Side-chain changes in a minibinder designed against a Rhodanobacteraceae globin

A glutamate on one helix of the target, a globin from Rhodanobacteraceae, marked the binding site, flanked by loops bearing valine, isoleucine and methionine side chains. The binder was a helical miniprotein of 73 residues. All structures and binding outcomes described here were computed, and none was measured.

Target sequence: MNLSPQDKELLRRIDEVLHYRWDPIGVAGVPQASDEYESYVPQVFQLLKGTVDGKDVADYLNWLGTEHIGMGSDPSRDAEVVEALLRWRNHLLE

Starting binder sequence: QLSPKQRRLLERFKGAKHASEIVDLLRRVGLSREELDGLKEAAVRQVGRNERRGSVSKAAVYAAAVLKKYRAQ

Structure prediction before any mutation:
Amino acid sequence: MNLSPQDKELLRRIDEVLHYRWDPIGVAGVPQASDEYESYVPQVFQLLKGTVDGKDVADYLNWLGTEHIGMGSDPSRDAEVVEALLRWRNHLLE
Amino acid sequence: QLSPKQRRLLERFKGAKHASEIVDLLRRVGLSREELDGLKEAAVRQVGRNERRGSVSKAAVYAAAVLKKYRAQ
């Protein structure tokens, strides 16, 4: 509700990173699936704002990819995604 | 040719609202690599038929995308 313009931009960037760089299901570039990961964005946002080193975010992505979605573990992809998310957070929210 | 098991799965895919539902169906059934390859080929062909007819089938597009990446468990 009380989101700054920078918070709103970060939410959009999170959705973009999840869709194009994380994408455990393989639906990046499928227009019909543009909302596939949308429901995960709020929790990623909350964790990303509170994390120091990104571990909380990586743990959540791993749980999503394995237990929730069921596509298996990919720690290397998850680490790269967390790095990108931290760069966006630091850029936008300094 | 698709087996009755594979054909039933393709019919179940038609109800999917999200690609993750297709992943869940594949996990529950537990297909061999050969069965998955056959399904992938069928899903890709269905997308091609839909495109030539100017139709959009969410489920066919989802199934083709998922099956390209899904690995036998």

In the starting model, binder A19 and S20, in helix 2, hydrogen-bonded to that glutamate, target E36. Further along, binder V23 lay against target I25 and M71, and binder R27 against target G70. Binder V56, K58 and Y62, in or just before helix 4, gathered around target Q32, while binder K69 and Y70 met target M71. Every change below was made to the binder and compared with the current lead, initially this design.

In trial 1, H18R outperformed the starting design in silico. The histidine, in the loop before helix 2, had only grazed target D35 and E36, whereas arginine hydrogen-bonded to the backbone of both. Its longer reach and positive charge probably suited this acidic patch. The variant became the current lead.

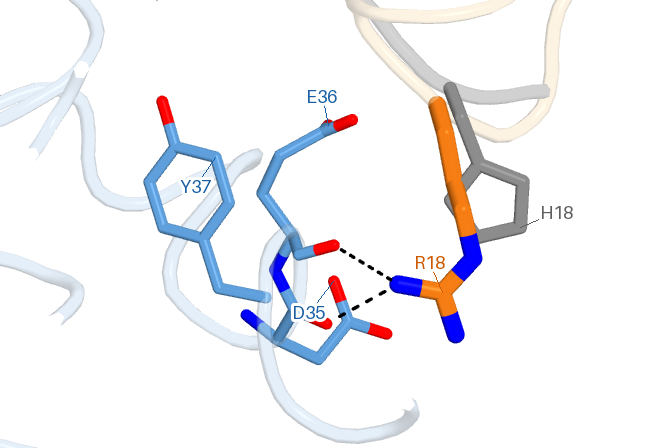
H18R beside target D35, E36 and Y37, with the old side chain in gray, the new one in orange and target residues in blue. Only one of the repeated predictions is pictured each time, with dashes for its possible hydrogen bonds; the text goes by what most predictions agree on, which may be fewer bonds.

Trial 2 combined L9A, R18H, S20N and Y62F, and the predicted effect was strongly negative. No reliable complex emerged. The changes withdrew the new arginine, altered the serine bonded to target E36, removed the hydroxyl from the tyrosine beside target Q32, and shortened a helix 1 leucine that had no lasting target contact. Their contributions could not be separated.

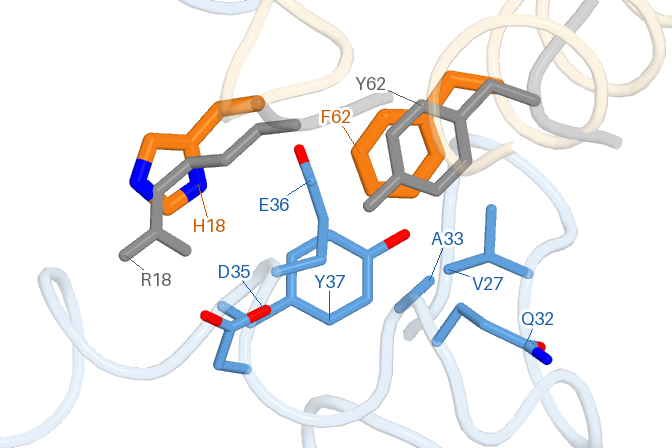
Y62F and R18H near target Q32, A33, D35 and E36.

With S20T in trial 3, predicted affinity fell. Threonine kept the serine's hydrogen bonds to target E36 and added packing against target I25 and I69, but binder V23 lost touch with target G70. The extra methyl group may have shifted helix 2 in this background, although the contacts did not clearly account for the decline.

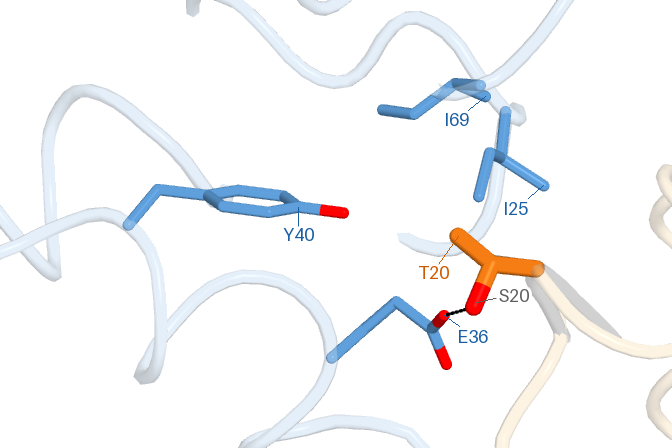
S20T among target I25, E36, Y40 and I69.

R18S, in trial 4, left the binder far less likely to bind, by the model. The arginine had bonded to the backbone of target D35 and E36, and with serine the binder could not be placed reliably. A short, neutral side chain presumably offered this patch even less than the original histidine had.

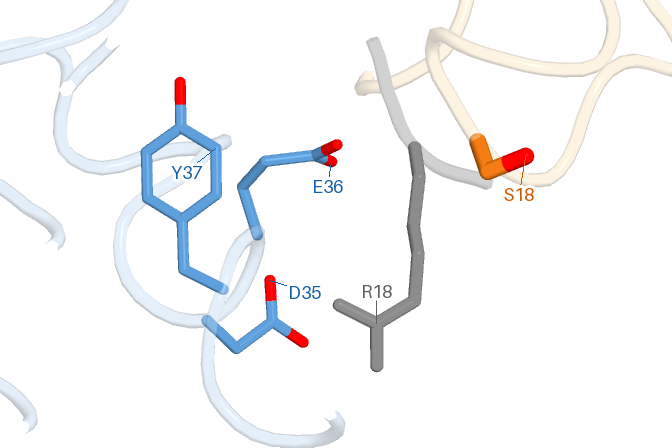
R18S beside target D35, E36 and Y37.

Trial 5 introduced K58E, which was predicted to be very harmful. The helix 4 lysine had rested against target Q32, and the variant had no dependable binding mode. Reversing the charge near an acidic target may have hurt, as may shortening the side chain.

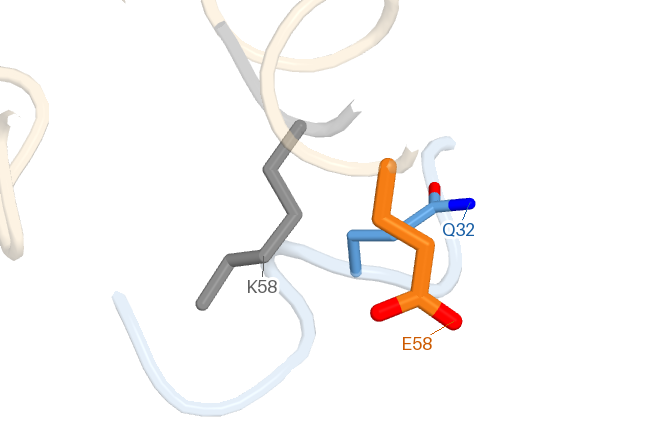
K58E beside target Q32, with the variant laid onto the earlier design's pose.

In trial 6, V66I underperformed badly in silico. The valine, in helix 4, had made only glancing contact with target I25, yet one added carbon left the complex uncertain. Tight packing at this position was a possible cause, but so faint a contact did not explain a loss this large.

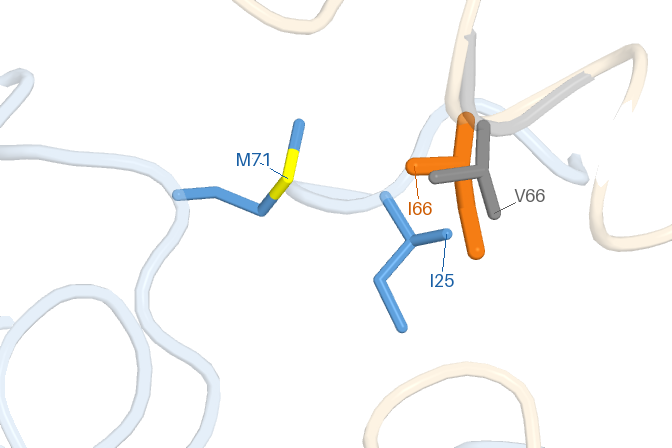
V66I near target I25 and M71.

Predicted affinity dropped sharply with K58V in trial 7. No credible complex formed in the model, so the lysine's contact with target Q32 had no visible replacement. Because valine is neutral, an added negative charge could not explain both results at position 58. Loss of the lysine's length, its positive charge or both fitted better.

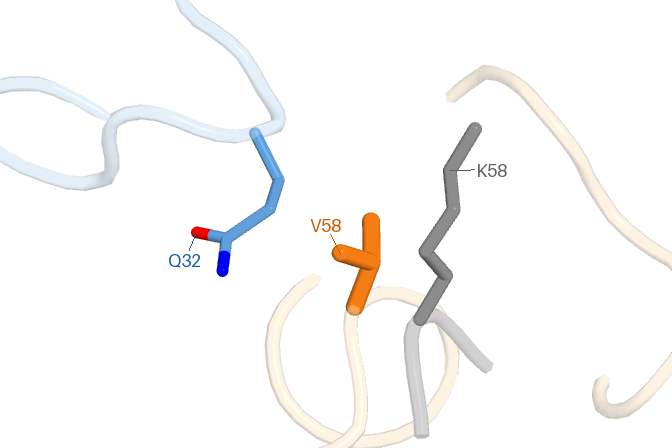
K58V beside target Q32.

For Y70W, in trial 8, the predicted effect was negative. Tryptophan, in the loop after helix 4, leaned on target M71 just as tyrosine had, while binder V23 again lost its contact with target G70. The larger ring gained no new partner and may have nudged the neighbouring surfaces apart.

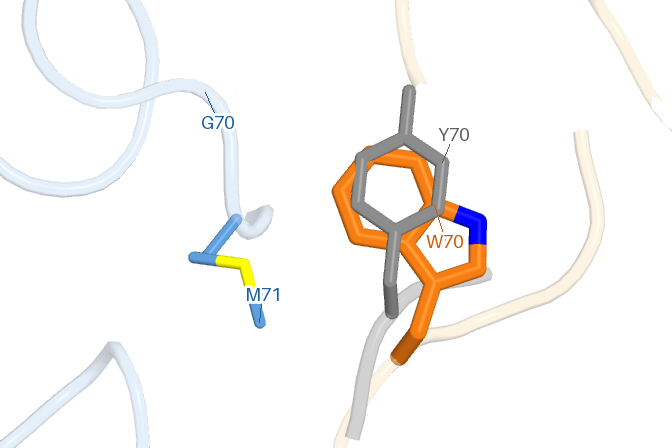
Y70W next to target G70 and M71.

Trial 9 tested A19R, and the variant was much less likely to bind, by the model. Alanine had hydrogen-bonded to target E36 through its backbone, and the arginine variant found no convincing placement. A backbone bond requires close approach, so there was probably too little room for a long side chain, even one whose charge complemented the glutamate.

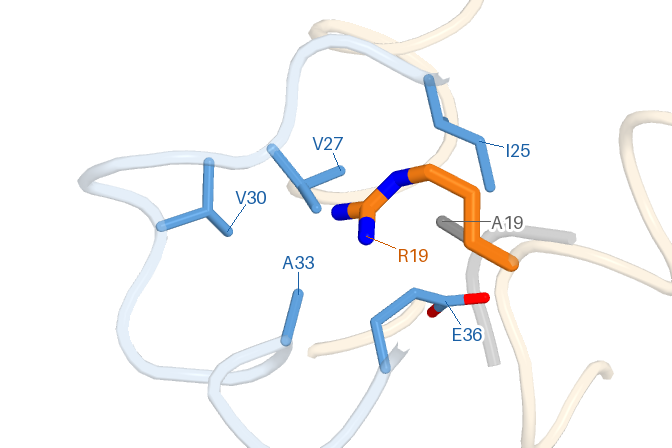
A19R among target I25, V27, V30, A33 and E36, with the variant laid onto the earlier design's pose.

In trial 10, R18Y, V23W, V56L and V66L together were predicted to be severely harmful. The arginine at the acidic patch was replaced and three valines were enlarged: V23 against target I25, G70 and M71, V56 against target Q32, and V66 near target I25. The resulting complex was unreliable. Crowding was plausible, but no single change could be blamed.

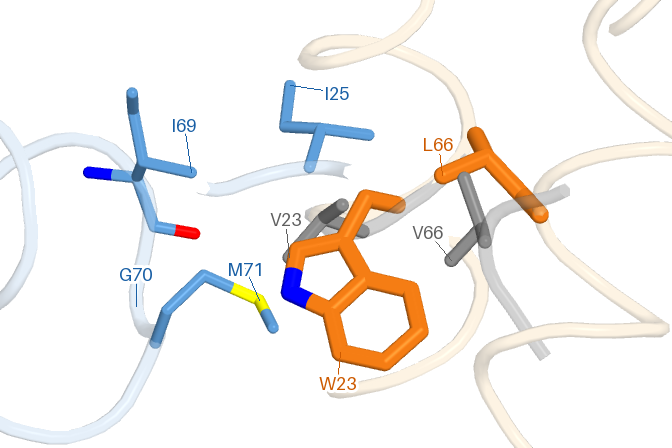
V23W and V66L near target I25, I69, G70 and M71.

R27H, in trial 11, caused a steep fall in predicted affinity. The helix 2 arginine had lain against target G70, and with histidine the model no longer settled on a bound arrangement. Glycine leaves the backbone accessible, and a long, flexible side chain probably reached it more easily than a short ring could.

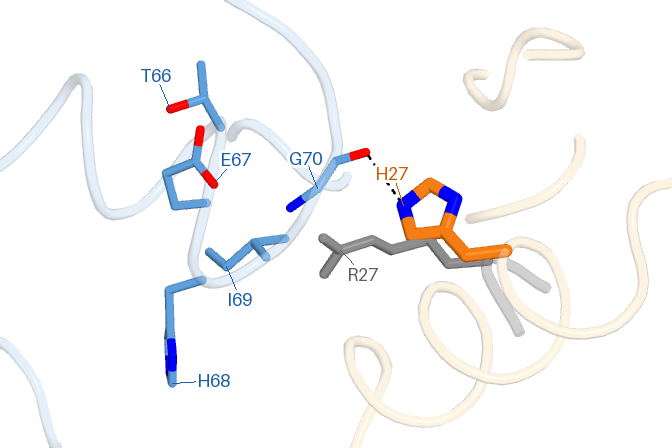
R27H beside the target stretch from T66 to G70.

Trial 12 brought together R18S, V44A, Y62F and A65T, and it underperformed by a wide margin in silico. No trustworthy complex remained. Binder V44, in helix 3, had been without a stable target contact, Y62 had engaged target Q32 and A33, and A65 had skimmed the target loop around V27. Since R18S alone had already produced a large loss, the result said little about the other changes.

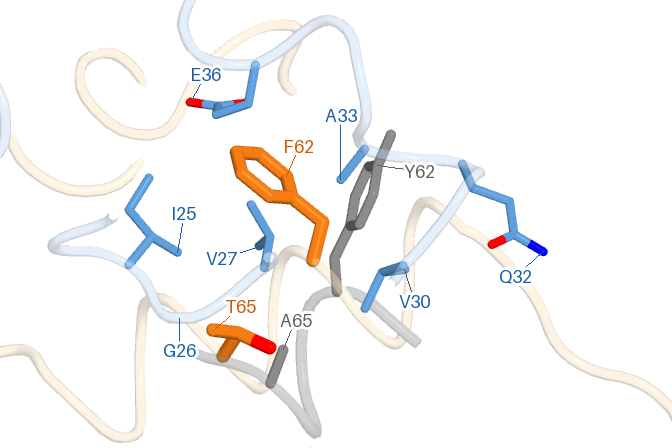
Y62F and A65T near target I25, V27, V30, Q32 and A33.

In trial 13, A65T alone was predicted to be helpful. The helix 4 alanine had only brushed target I25, G26, V27 and V30, whereas threonine packed against V27. A slightly larger, branched side chain apparently filled a gap beside that hydrophobic residue. The gain came even though binder R18 gave up its bond to the backbone of target E36. The current lead now carried H18R and A65T.

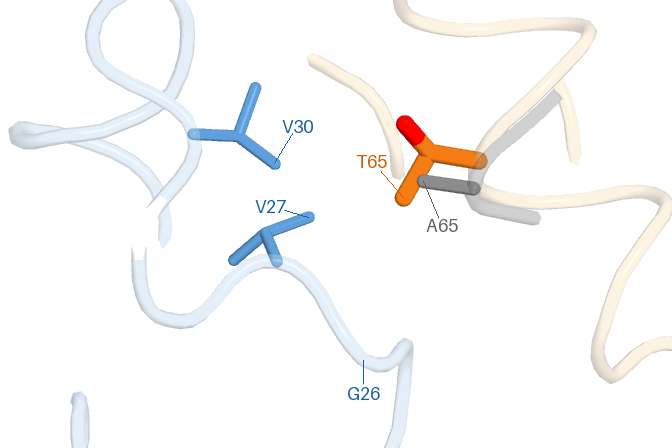
A65T beside target G26, V27 and V30.

Trial 14 made the changes S20V, R27L, K58Y and T65Y, and predicted affinity fell drastically. The binder had no well-defined position on the target. Valine lacked the serine hydroxyl near target E36, and leucine could not reproduce the hydrogen bond that R27 by then made to the backbone of target H68. Bulky tyrosines replaced the residues touching target Q32 and V27. Any of these could have contributed.

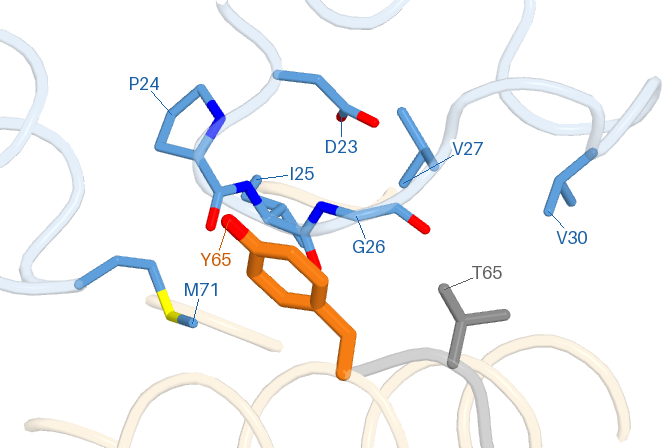
T65Y near target P24, I25, G26, V27 and V30, with the variant laid onto the earlier design's pose.

For G15E, S20T, D24H and Y62F in trial 15, the predicted effect was positive. Histidine 24, in helix 2, hydrogen-bonded to the backbone of target H68, where aspartate had made no lasting contact. Threonine 20 retained the bonds to target E36 and added packing against target I69. Phenylalanine 62 stayed against target Q32 and A33 but lost the tyrosine's bond to the Q32 backbone. Position 15, in helix 1, remained out of the interface. The new histidine bond was a plausible contributor, but no change was isolated, and S20T alone had lowered predicted affinity in an earlier background. All four were carried into the current lead.

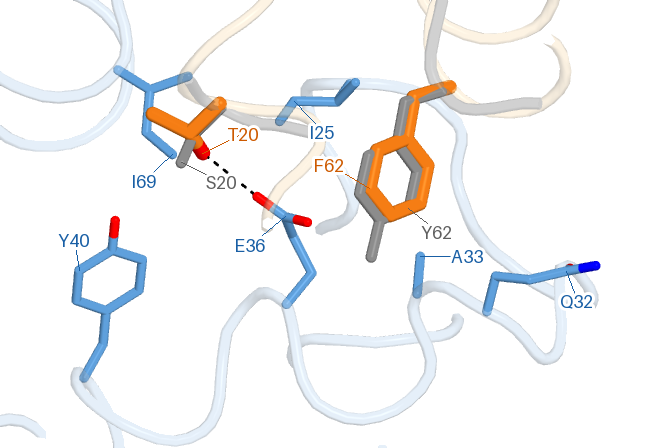
S20T and Y62F near target I25, Q32, A33, E36, Y40 and I69.

A60V, in trial 16, was predicted to be harmless but no improvement. Neither alanine nor valine at this helix 4 position held a contact with the target, so the added bulk presumably had little bearing on the interface. The current lead was kept.

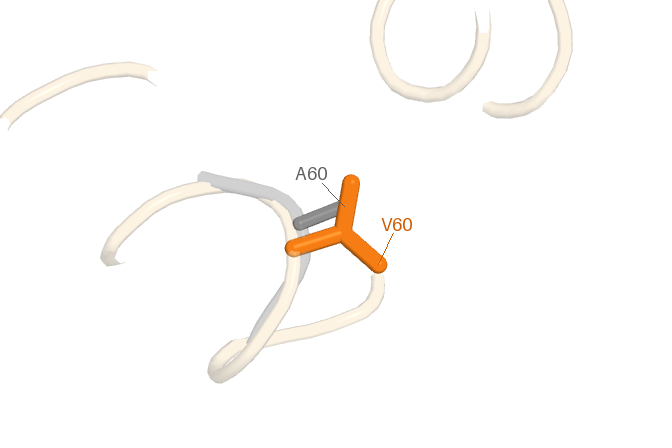
A60V, with no target residue close enough to be drawn.

With V29A in trial 17, predicted affinity was essentially unchanged. This helix 2 position did not engage the target before or after the change, consistent with its tolerance of a smaller side chain. The change was not retained.

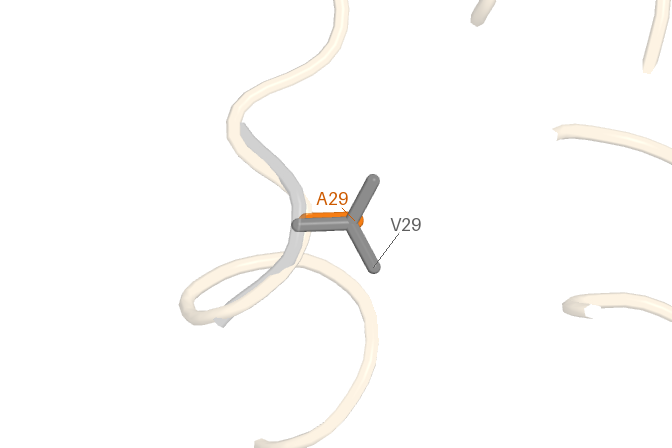
V29A, with no target residue near enough to appear.

The best design overall came from trial 15 and carried G15E, H18R, S20T, D24H, Y62F and A65T. It far outperformed the starting design in silico, and its interface was modelled with confidence.

Final binder sequence: QLSPKQRRLLERFKEAKRATEIVHLLRRVGLSREELDGLKEAAVRQVGRNERRGSVSKAAVFAATVLKKYRAQ

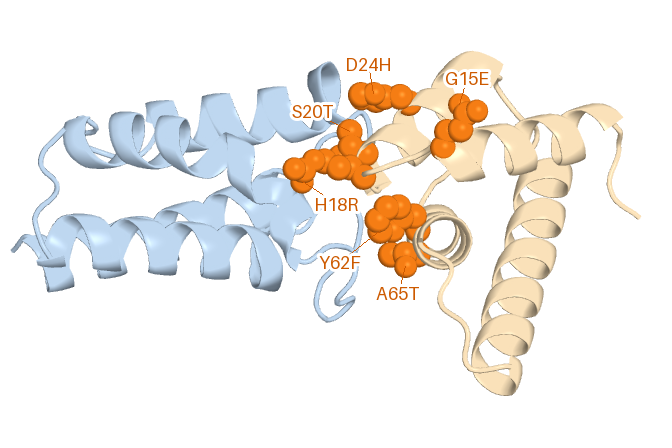
The whole final complex, with the target in pale blue, the binder in pale orange and the side chains that differ from the start as orange spheres.

At the target's acidic patch, the predictions favored a long, positive side chain at binder position 18, where arginine ended in a salt bridge with target D35. They favored a small residue at 19 and a small hydroxyl-bearing one at 20, both hydrogen-bonded to target E36, with the merit of threonine over serine uncertain. Around target H68 and G70, the preferred design offered hydrogen bonds to the backbone from H24 and R27. Its compact V23 lay against target I25, G70 and M71.

On the helix 4 side, the model preferred lysine at 58 beside target Q32, which was also covered by binder V56, V61 and F62. The ring at 62 kept its packing without a hydroxyl. Threonine at 65 was favored over alanine against target V27, and binder K69 bonded to the backbone of target D23 and P24 while touching M71. The predictions argued against shortening R18, R27 or K58 and against enlarging A19, V66 or Y70, whereas modest changes at 29 and 60, outside the interface, made little difference.